User: The target is the BRCT domain of DNA ligase from Ruminiclostridium cellulolyticum.

Target sequence: QSEQIFENLNFVITGSVEQFKNRDELKDVIEEKGGKVTGAVTSKTNYLINNDNMSNSSKNKKAKELNISIITEAQFLEWLNNGVRPE

Starting nanobody, numbered sequentially: QVQLVETGGGLVQPGGSLRLSCTASGFSFSLLEMHWVRQAPGKGLEWLSSIEFNGNRTSYADSVKGRFTISRDNAKNTLYLQMNSLQPDDTAVYFCARILSKDDLLGKNYWGQGTQVTVSS

Here is the predicted structure of the unmutated complex.
Amino acid sequence: QSEQIFENLNFVITGSVEQFKNRDELKDVIEEKGGKVTGAVTSKTNYLINNDNMSNSSKNKKAKELNISIITEAQFLEWLNNGVRPE
Amino acid sequence: QVQLVETGGGLVQPGGSLRLSCTASGFSFSLLEMHWVRQAPGKGLEWLSSIEFNGNRTSYADSVKGRFTISRDNAKNTLYLQMNSLQPDDTAVYFCARILSKDDLLGKNYWGQGTQVTVSS
């Protein structure tokens, strides 16, 4: 049984990816596990994935304003490795 | 470009064993869930097994549970299927696949060319 650990979770991806081949590959994994990937950070966004999580980028600033967690690829992969829905 | 190349098929007698291999390139194999699927002569595609990227969780179709074992070696970008207690109705072309939904085998997926397994006296 495939676990849908990201069901009803909305992600935004920004910046470069280092572990996955590209953003589309990361997006596919998120969607495979039931999540959604959108292009803009909004109040519906649960996580922003950015390997440079300390940057002053517009998406990082928007995430901080909306109190949205900014995570790295490494943190995302830890969720996949454990098979546990993020809280 | 994505490449999946299956090897290890052949002719085997009933009750025999084979080990299939699939070498992957062009994508981040070590971070992605992988699958085995087969197609018997004149039949549709049958999903057989899946394995998570780190090998921690596996799933099997009822038709092969207990006889087949999926495994992977991420250092070699290689997926394996150990097939034991083979019977004539296991005769099929076996595919290594990256499948985004096992419920939609016609959707966005990547397949190898397949390797023939024939189980016959």

Advisor: All structures and binding outcomes here are predictions, with no measured affinities behind them.

User: What does S28T+F53N+R98F do to the nanobody in the first trial?

Advisor: It is predicted to bind much more weakly. Originally, binder S28 hydrogen-bonds to target K21 and E25, F53 rests against target L80 and N81, and R98 pairs with target E32. The variant has no reliable pose, and no single mutation can be blamed.

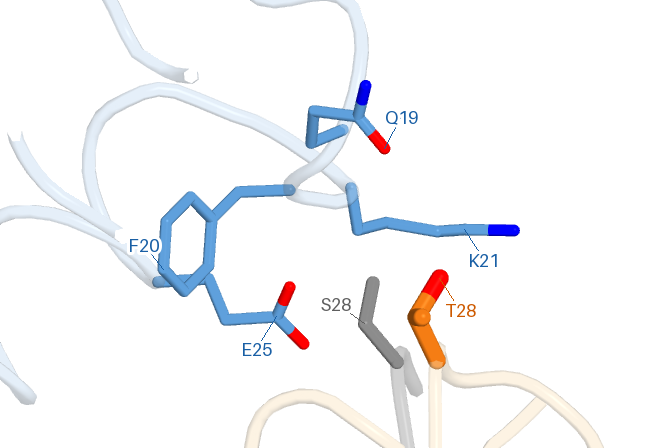
S28T overlaid on the earlier pose near target K21 and E25, with the old side chain gray, the new one orange and target residues blue. Dashes in these pictures mark polar contacts in a single prediction; the discussion ignores those that don't recur across predictions.

User: What about F27R+R57K?

Advisor: Predicted binding is much weaker than for the start. Binder F27 only grazes target E25, and R57 brushes target E3 and L80 through G83. These light contacts do not explain why the variant cannot be placed reliably.

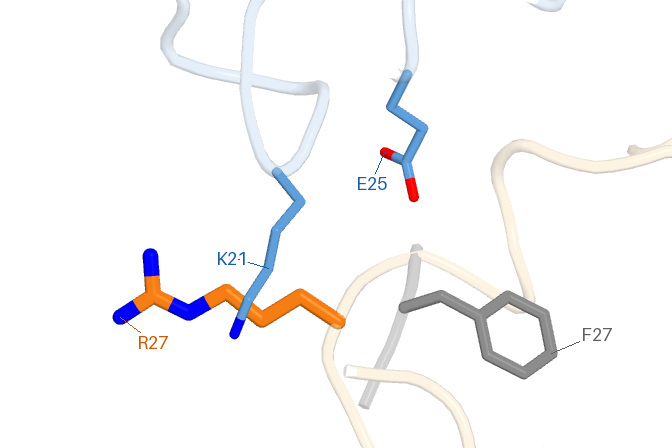
F27R overlaid on the earlier pose near target K21 and E25.

User: And L32T+L100R?

Advisor: This is also predicted to bind far more weakly. The binder's leucines lie against target E25 and D28, respectively, and no dependable pose remains without them. Nonpolar packing may matter even beside acidic residues.

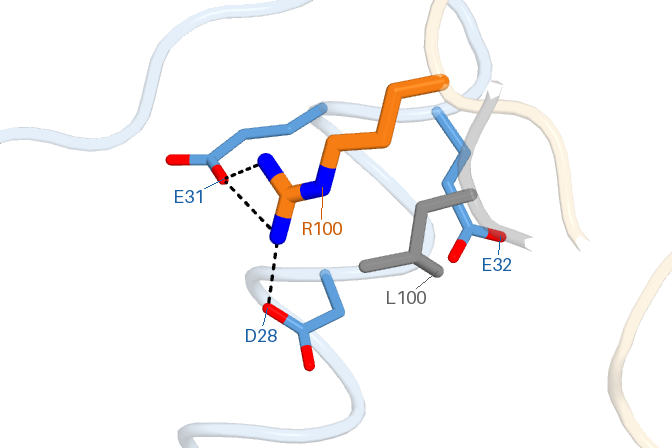
L100R near target D28, E31 and E32.

User: How does E33Y+R98E fare?

Advisor: Much weaker binding is predicted, with an uncertain pose. The mutations remove the charges that pair with target K33 and E32, and binder E98 may repel the latter.

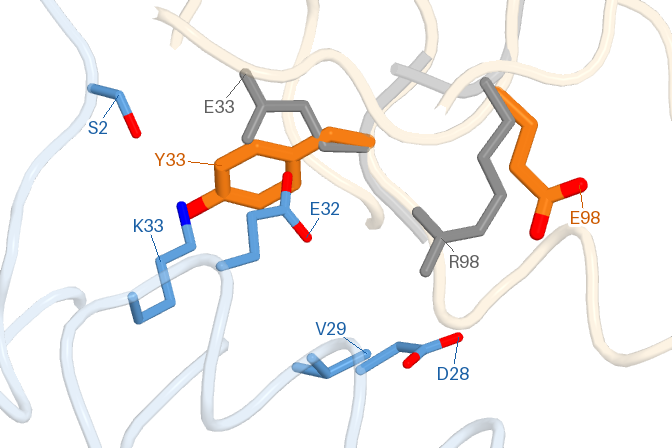
E33Y+R98E overlaid on the earlier pose near target D28, E32 and K33.

User: What happens with E33D+D103Y?

Advisor: It is predicted to bind more tightly and becomes the best design so far. In CDR1, the shorter D33 keeps the salt bridge to target K33 and adds a hydrogen bond to target S2, though it remains near the like charge of target E32. Binder position 103 makes no steady contact either way. Elsewhere, binder L32 gains packing with target V29, while R98 loses its salt bridge. Neither mutation alone can take the credit.

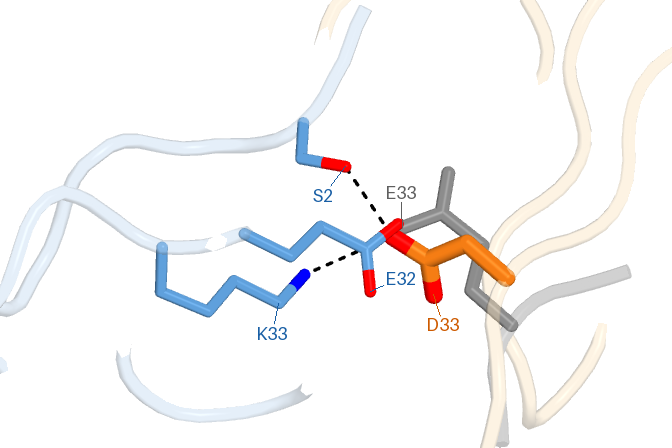
E33D near target S2, E32 and K33.

User: On that design, what does G26H+S28Y+Y110D do?

Advisor: Predicted binding weakens sharply, and no pose is trustworthy. Binder G26 and Y110 previously skim target K21 and D28, while S28 hydrogen-bonds to target E25. Bulkier CDR1 residues may crowd this patch, and the new aspartate may repel target D28.

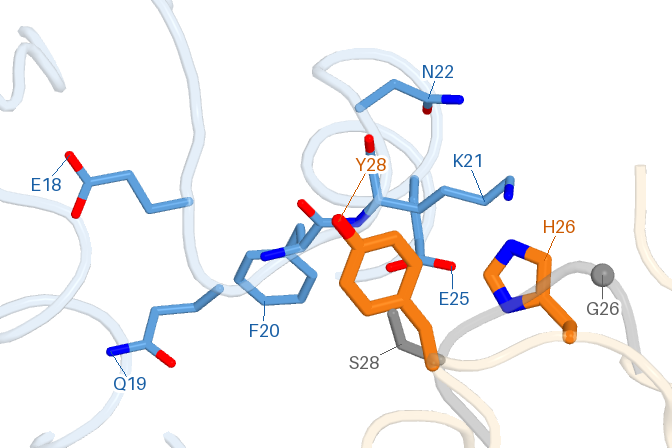
G26H+S28Y overlaid on the earlier pose near target K21 and E25.

User: And S101K?

Advisor: This variant is predicted to bind more tightly, so it is carried forward. Neither residue at this CDR3 position touches the target steadily, but binder W47 and I99 gain packing with target Q1 and E32, and K102 gains a salt bridge to target D28. The benefit may be indirect, with extra positive charge suiting the acidic helix.

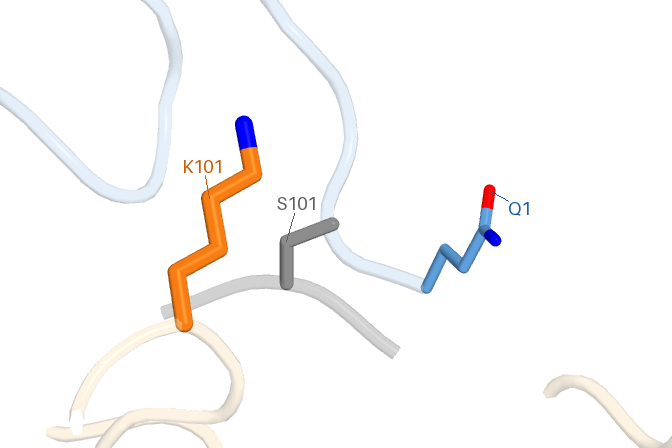
S101K shown with target Q1.

User: What comes of D33Q+F53M+S59N?

Advisor: Tighter binding is predicted, making this the best design so far. Neutral Q33 gives up the bonds to target S2 and K33 but may relieve repulsion from target E32. In CDR2, M53 keeps the packing against target L80 and N81, while N59 loses a hydrogen bond to target Q1. Binder E52 now pairs with target K33, and both E52 and R57 settle against target E3.

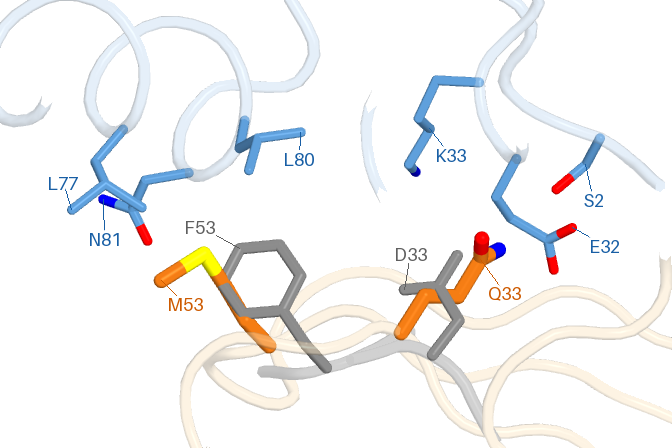
D33Q+F53M near target E32, K33, L80 and N81.

User: From there, what about M53F+N59S+N109G?

Advisor: It is predicted to bind more weakly. Binder F53 meets target L80 and N81 as methionine does, and positions 59 and 109 have no steady contact before or after. Despite gains elsewhere, binder E52 and R57 lose their packing against target E3.

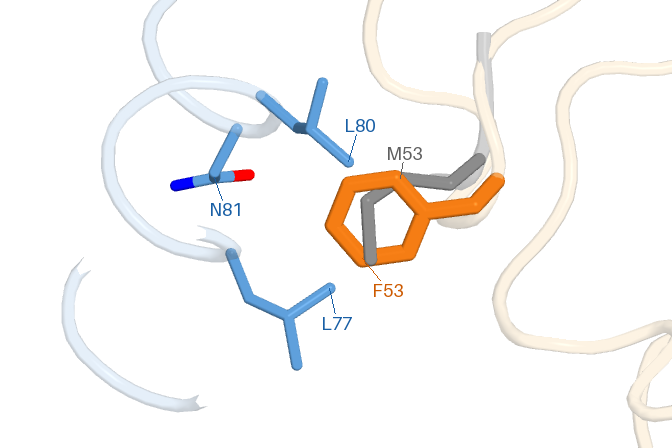
M53F near target L77, L80 and N81.

User: And Q33D+M53F+N109G?

Advisor: Predicted binding is much weaker. Binder D33 regains its bonds to target S2 and K33, but again puts negative charge beside target E32. Binder G26 and R57 also lose hydrogen bonds to target K21 and L80.

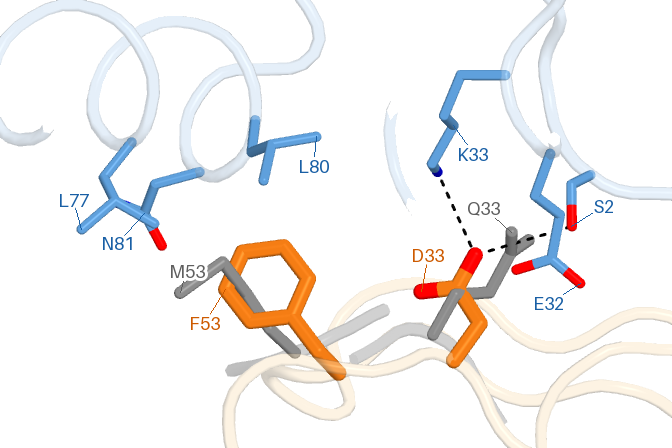
Q33D+M53F near target S2, E32, K33 and L80.

User: How about Q33D+M53F+K101S?

Advisor: This too is predicted to bind far more weakly. In the best design so far, binder K101 has come to hydrogen-bond with target Q4 and lie against target E32, which its backbone also bonds to. Serine keeps none of this, although the accompanying mutations may share the blame.

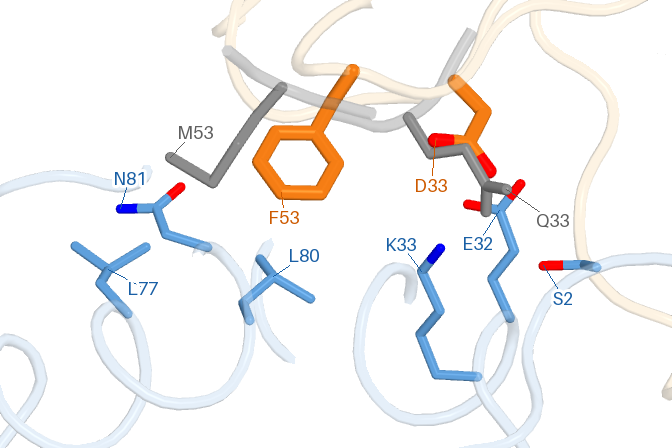
Q33D+M53F near target E32, K33, L80 and N81.

User: What does M53F+N59S give?

Advisor: Much weaker predicted binding. Binder S59 only brushes target Q1, without its earlier hydrogen bond. F53 keeps methionine's packing partners, but binder E52 again loses its packing against target E3.

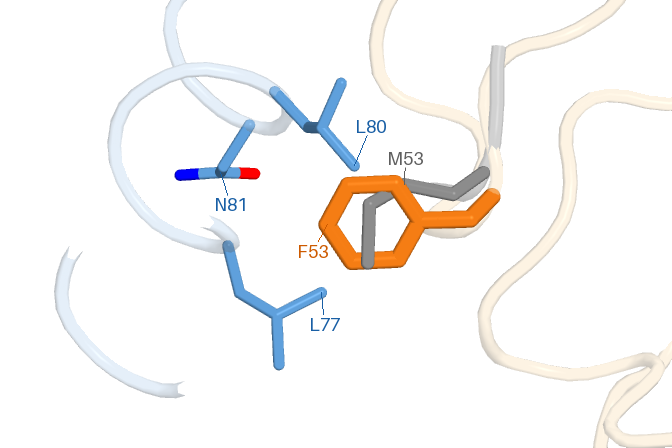
M53F beside target L77, L80 and N81.

User: And R98H?

Advisor: The nanobody is predicted to bind far more weakly, with no reliable pose. Binder R98 only lightly touches target D28 and E32, so direct contacts explain little. A mostly neutral histidine may forfeit longer-range attraction to these acids.

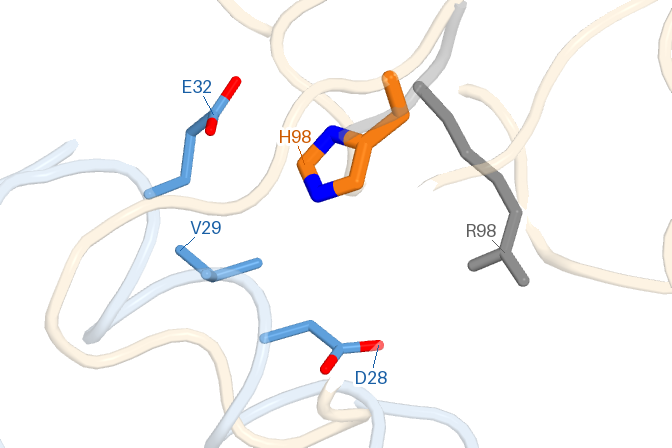
R98H overlaid on the earlier pose near target D28, V29 and E32.

User: How does Q33D+M53F compare?

Advisor: It is predicted to bind more weakly than the best design so far. Binder D33 gains a salt bridge to target K33 while binder E52 loses its own, suggesting an exchange of partners with little benefit. Packing against target E3 is lost too.

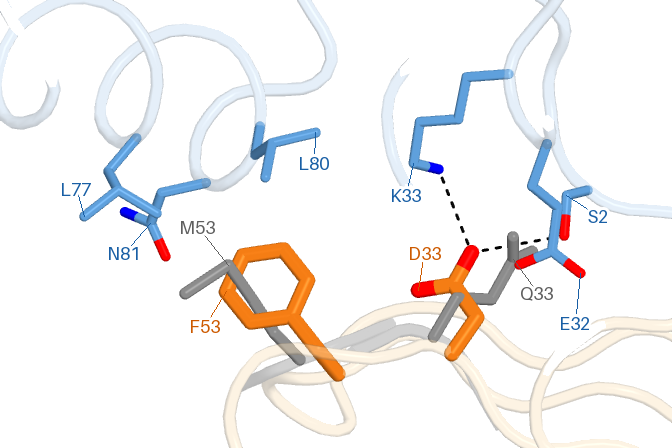
Q33D+M53F beside target E32, K33, L80 and N81.

User: What about M53F alone?

Advisor: Predicted binding is far weaker. Both side chains meet target L80 and N81, but with phenylalanine, binder L32 and E52 lose their packing against target V29 and E3. Flexible methionine may let the surrounding interface seat better than a rigid ring does. Some combinations containing M53F lose less, so the effects may not simply add.

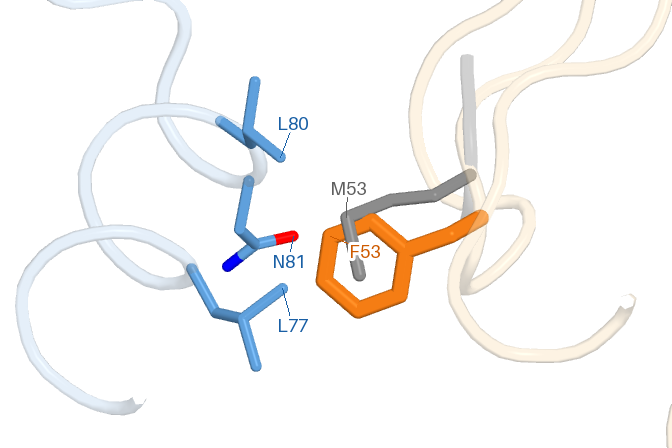
M53F with target L77, L80 and N81.

User: And L31V?

Advisor: It is predicted to bind much more weakly. Valine retains this CDR1 position's contacts with target Q19 and F20 and adds target L77, yet packing against target V29 and E3 is lost elsewhere. The shorter, beta-branched side chain may shift how the binder sits.

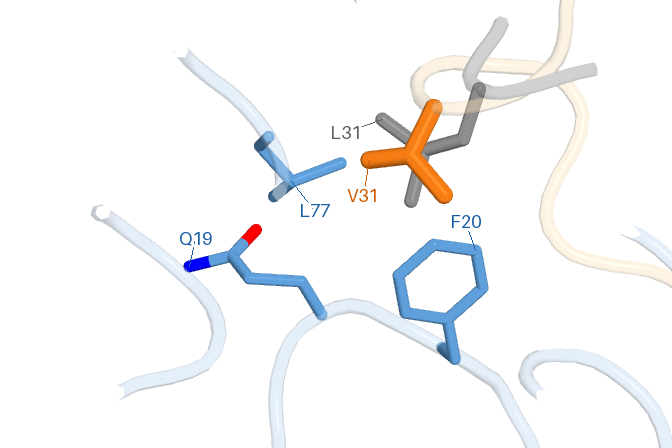
L31V near target Q19, F20 and L77.

User: What does R57P do?

Advisor: It greatly weakens predicted binding. Binder R57 forms a salt bridge with target E3 and hydrogen-bonds to the backbone of target L80 and N81. Proline can do neither and may also distort CDR2.

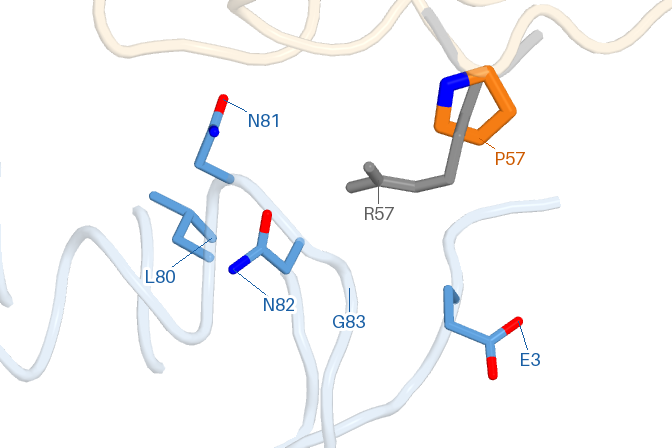
R57P near target E3, L80 and N81.

User: And G26N+S28M+R57E?

Advisor: This variant is predicted to bind far more weakly and cannot be placed confidently. Beforehand, binder G26 and S28 hydrogen-bond to target K21, and S28 also to target E25. Methionine lacks serine's hydroxyl, and binder E57 may repel target E3, but the trial does not separate these effects.

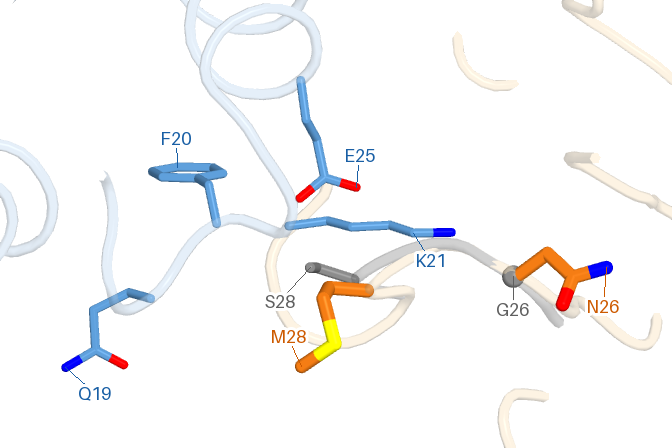
G26N+S28M overlaid on the earlier pose near target K21 and E25.

User: Which design ranks highest, and what does this target want?

Advisor: The best carries E33Q+F53M+S59N+S101K+D103Y. It is predicted to bind much more tightly than the start, with moderate confidence in its interface.

Its sequence: QVQLVETGGGLVQPGGSLRLSCTASGFSFSLLQMHWVRQAPGKGLEWLSSIEMNGNRTNYADSVKGRFTISRDNAKNTLYLQMNSLQPDDTAVYFCARILKKYDLLGKNYWGQGTQVTVSS

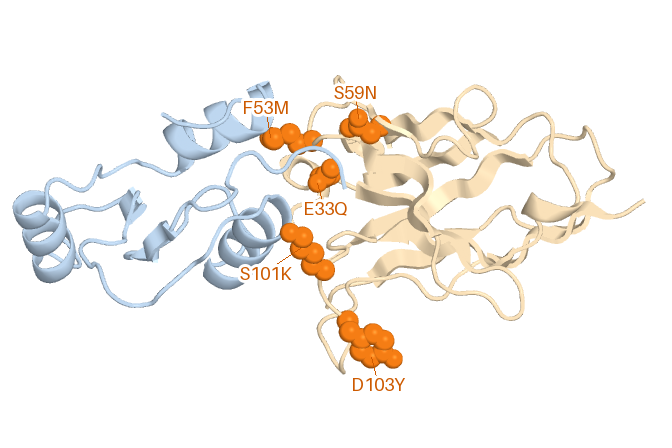
The whole final complex, with the target pale blue, the binder pale orange and side chains that differ from the start as orange spheres.

In CDR1, the predictions favor small residues, G26 and S28, hydrogen-bonding to the target's K21 and E25 patch. They also favor leucines at 31 and 32 against target Q19, F20, E25 and V29. In CDR2, they favor flexible M53 against target L80 and N81, polar N54 bonding to target N81, acidic E52 beside target K33, and R57 reaching target E3.

In CDR3, positive R98, K101 and K102 appear to suit the target's acidic D28, E31 and E32. Neutral Q33 fits that pattern, though its contribution is never isolated. The clearest mutations to avoid are L31V, M53F, R57P and R98H, each of which sharply weakens predicted binding on its own.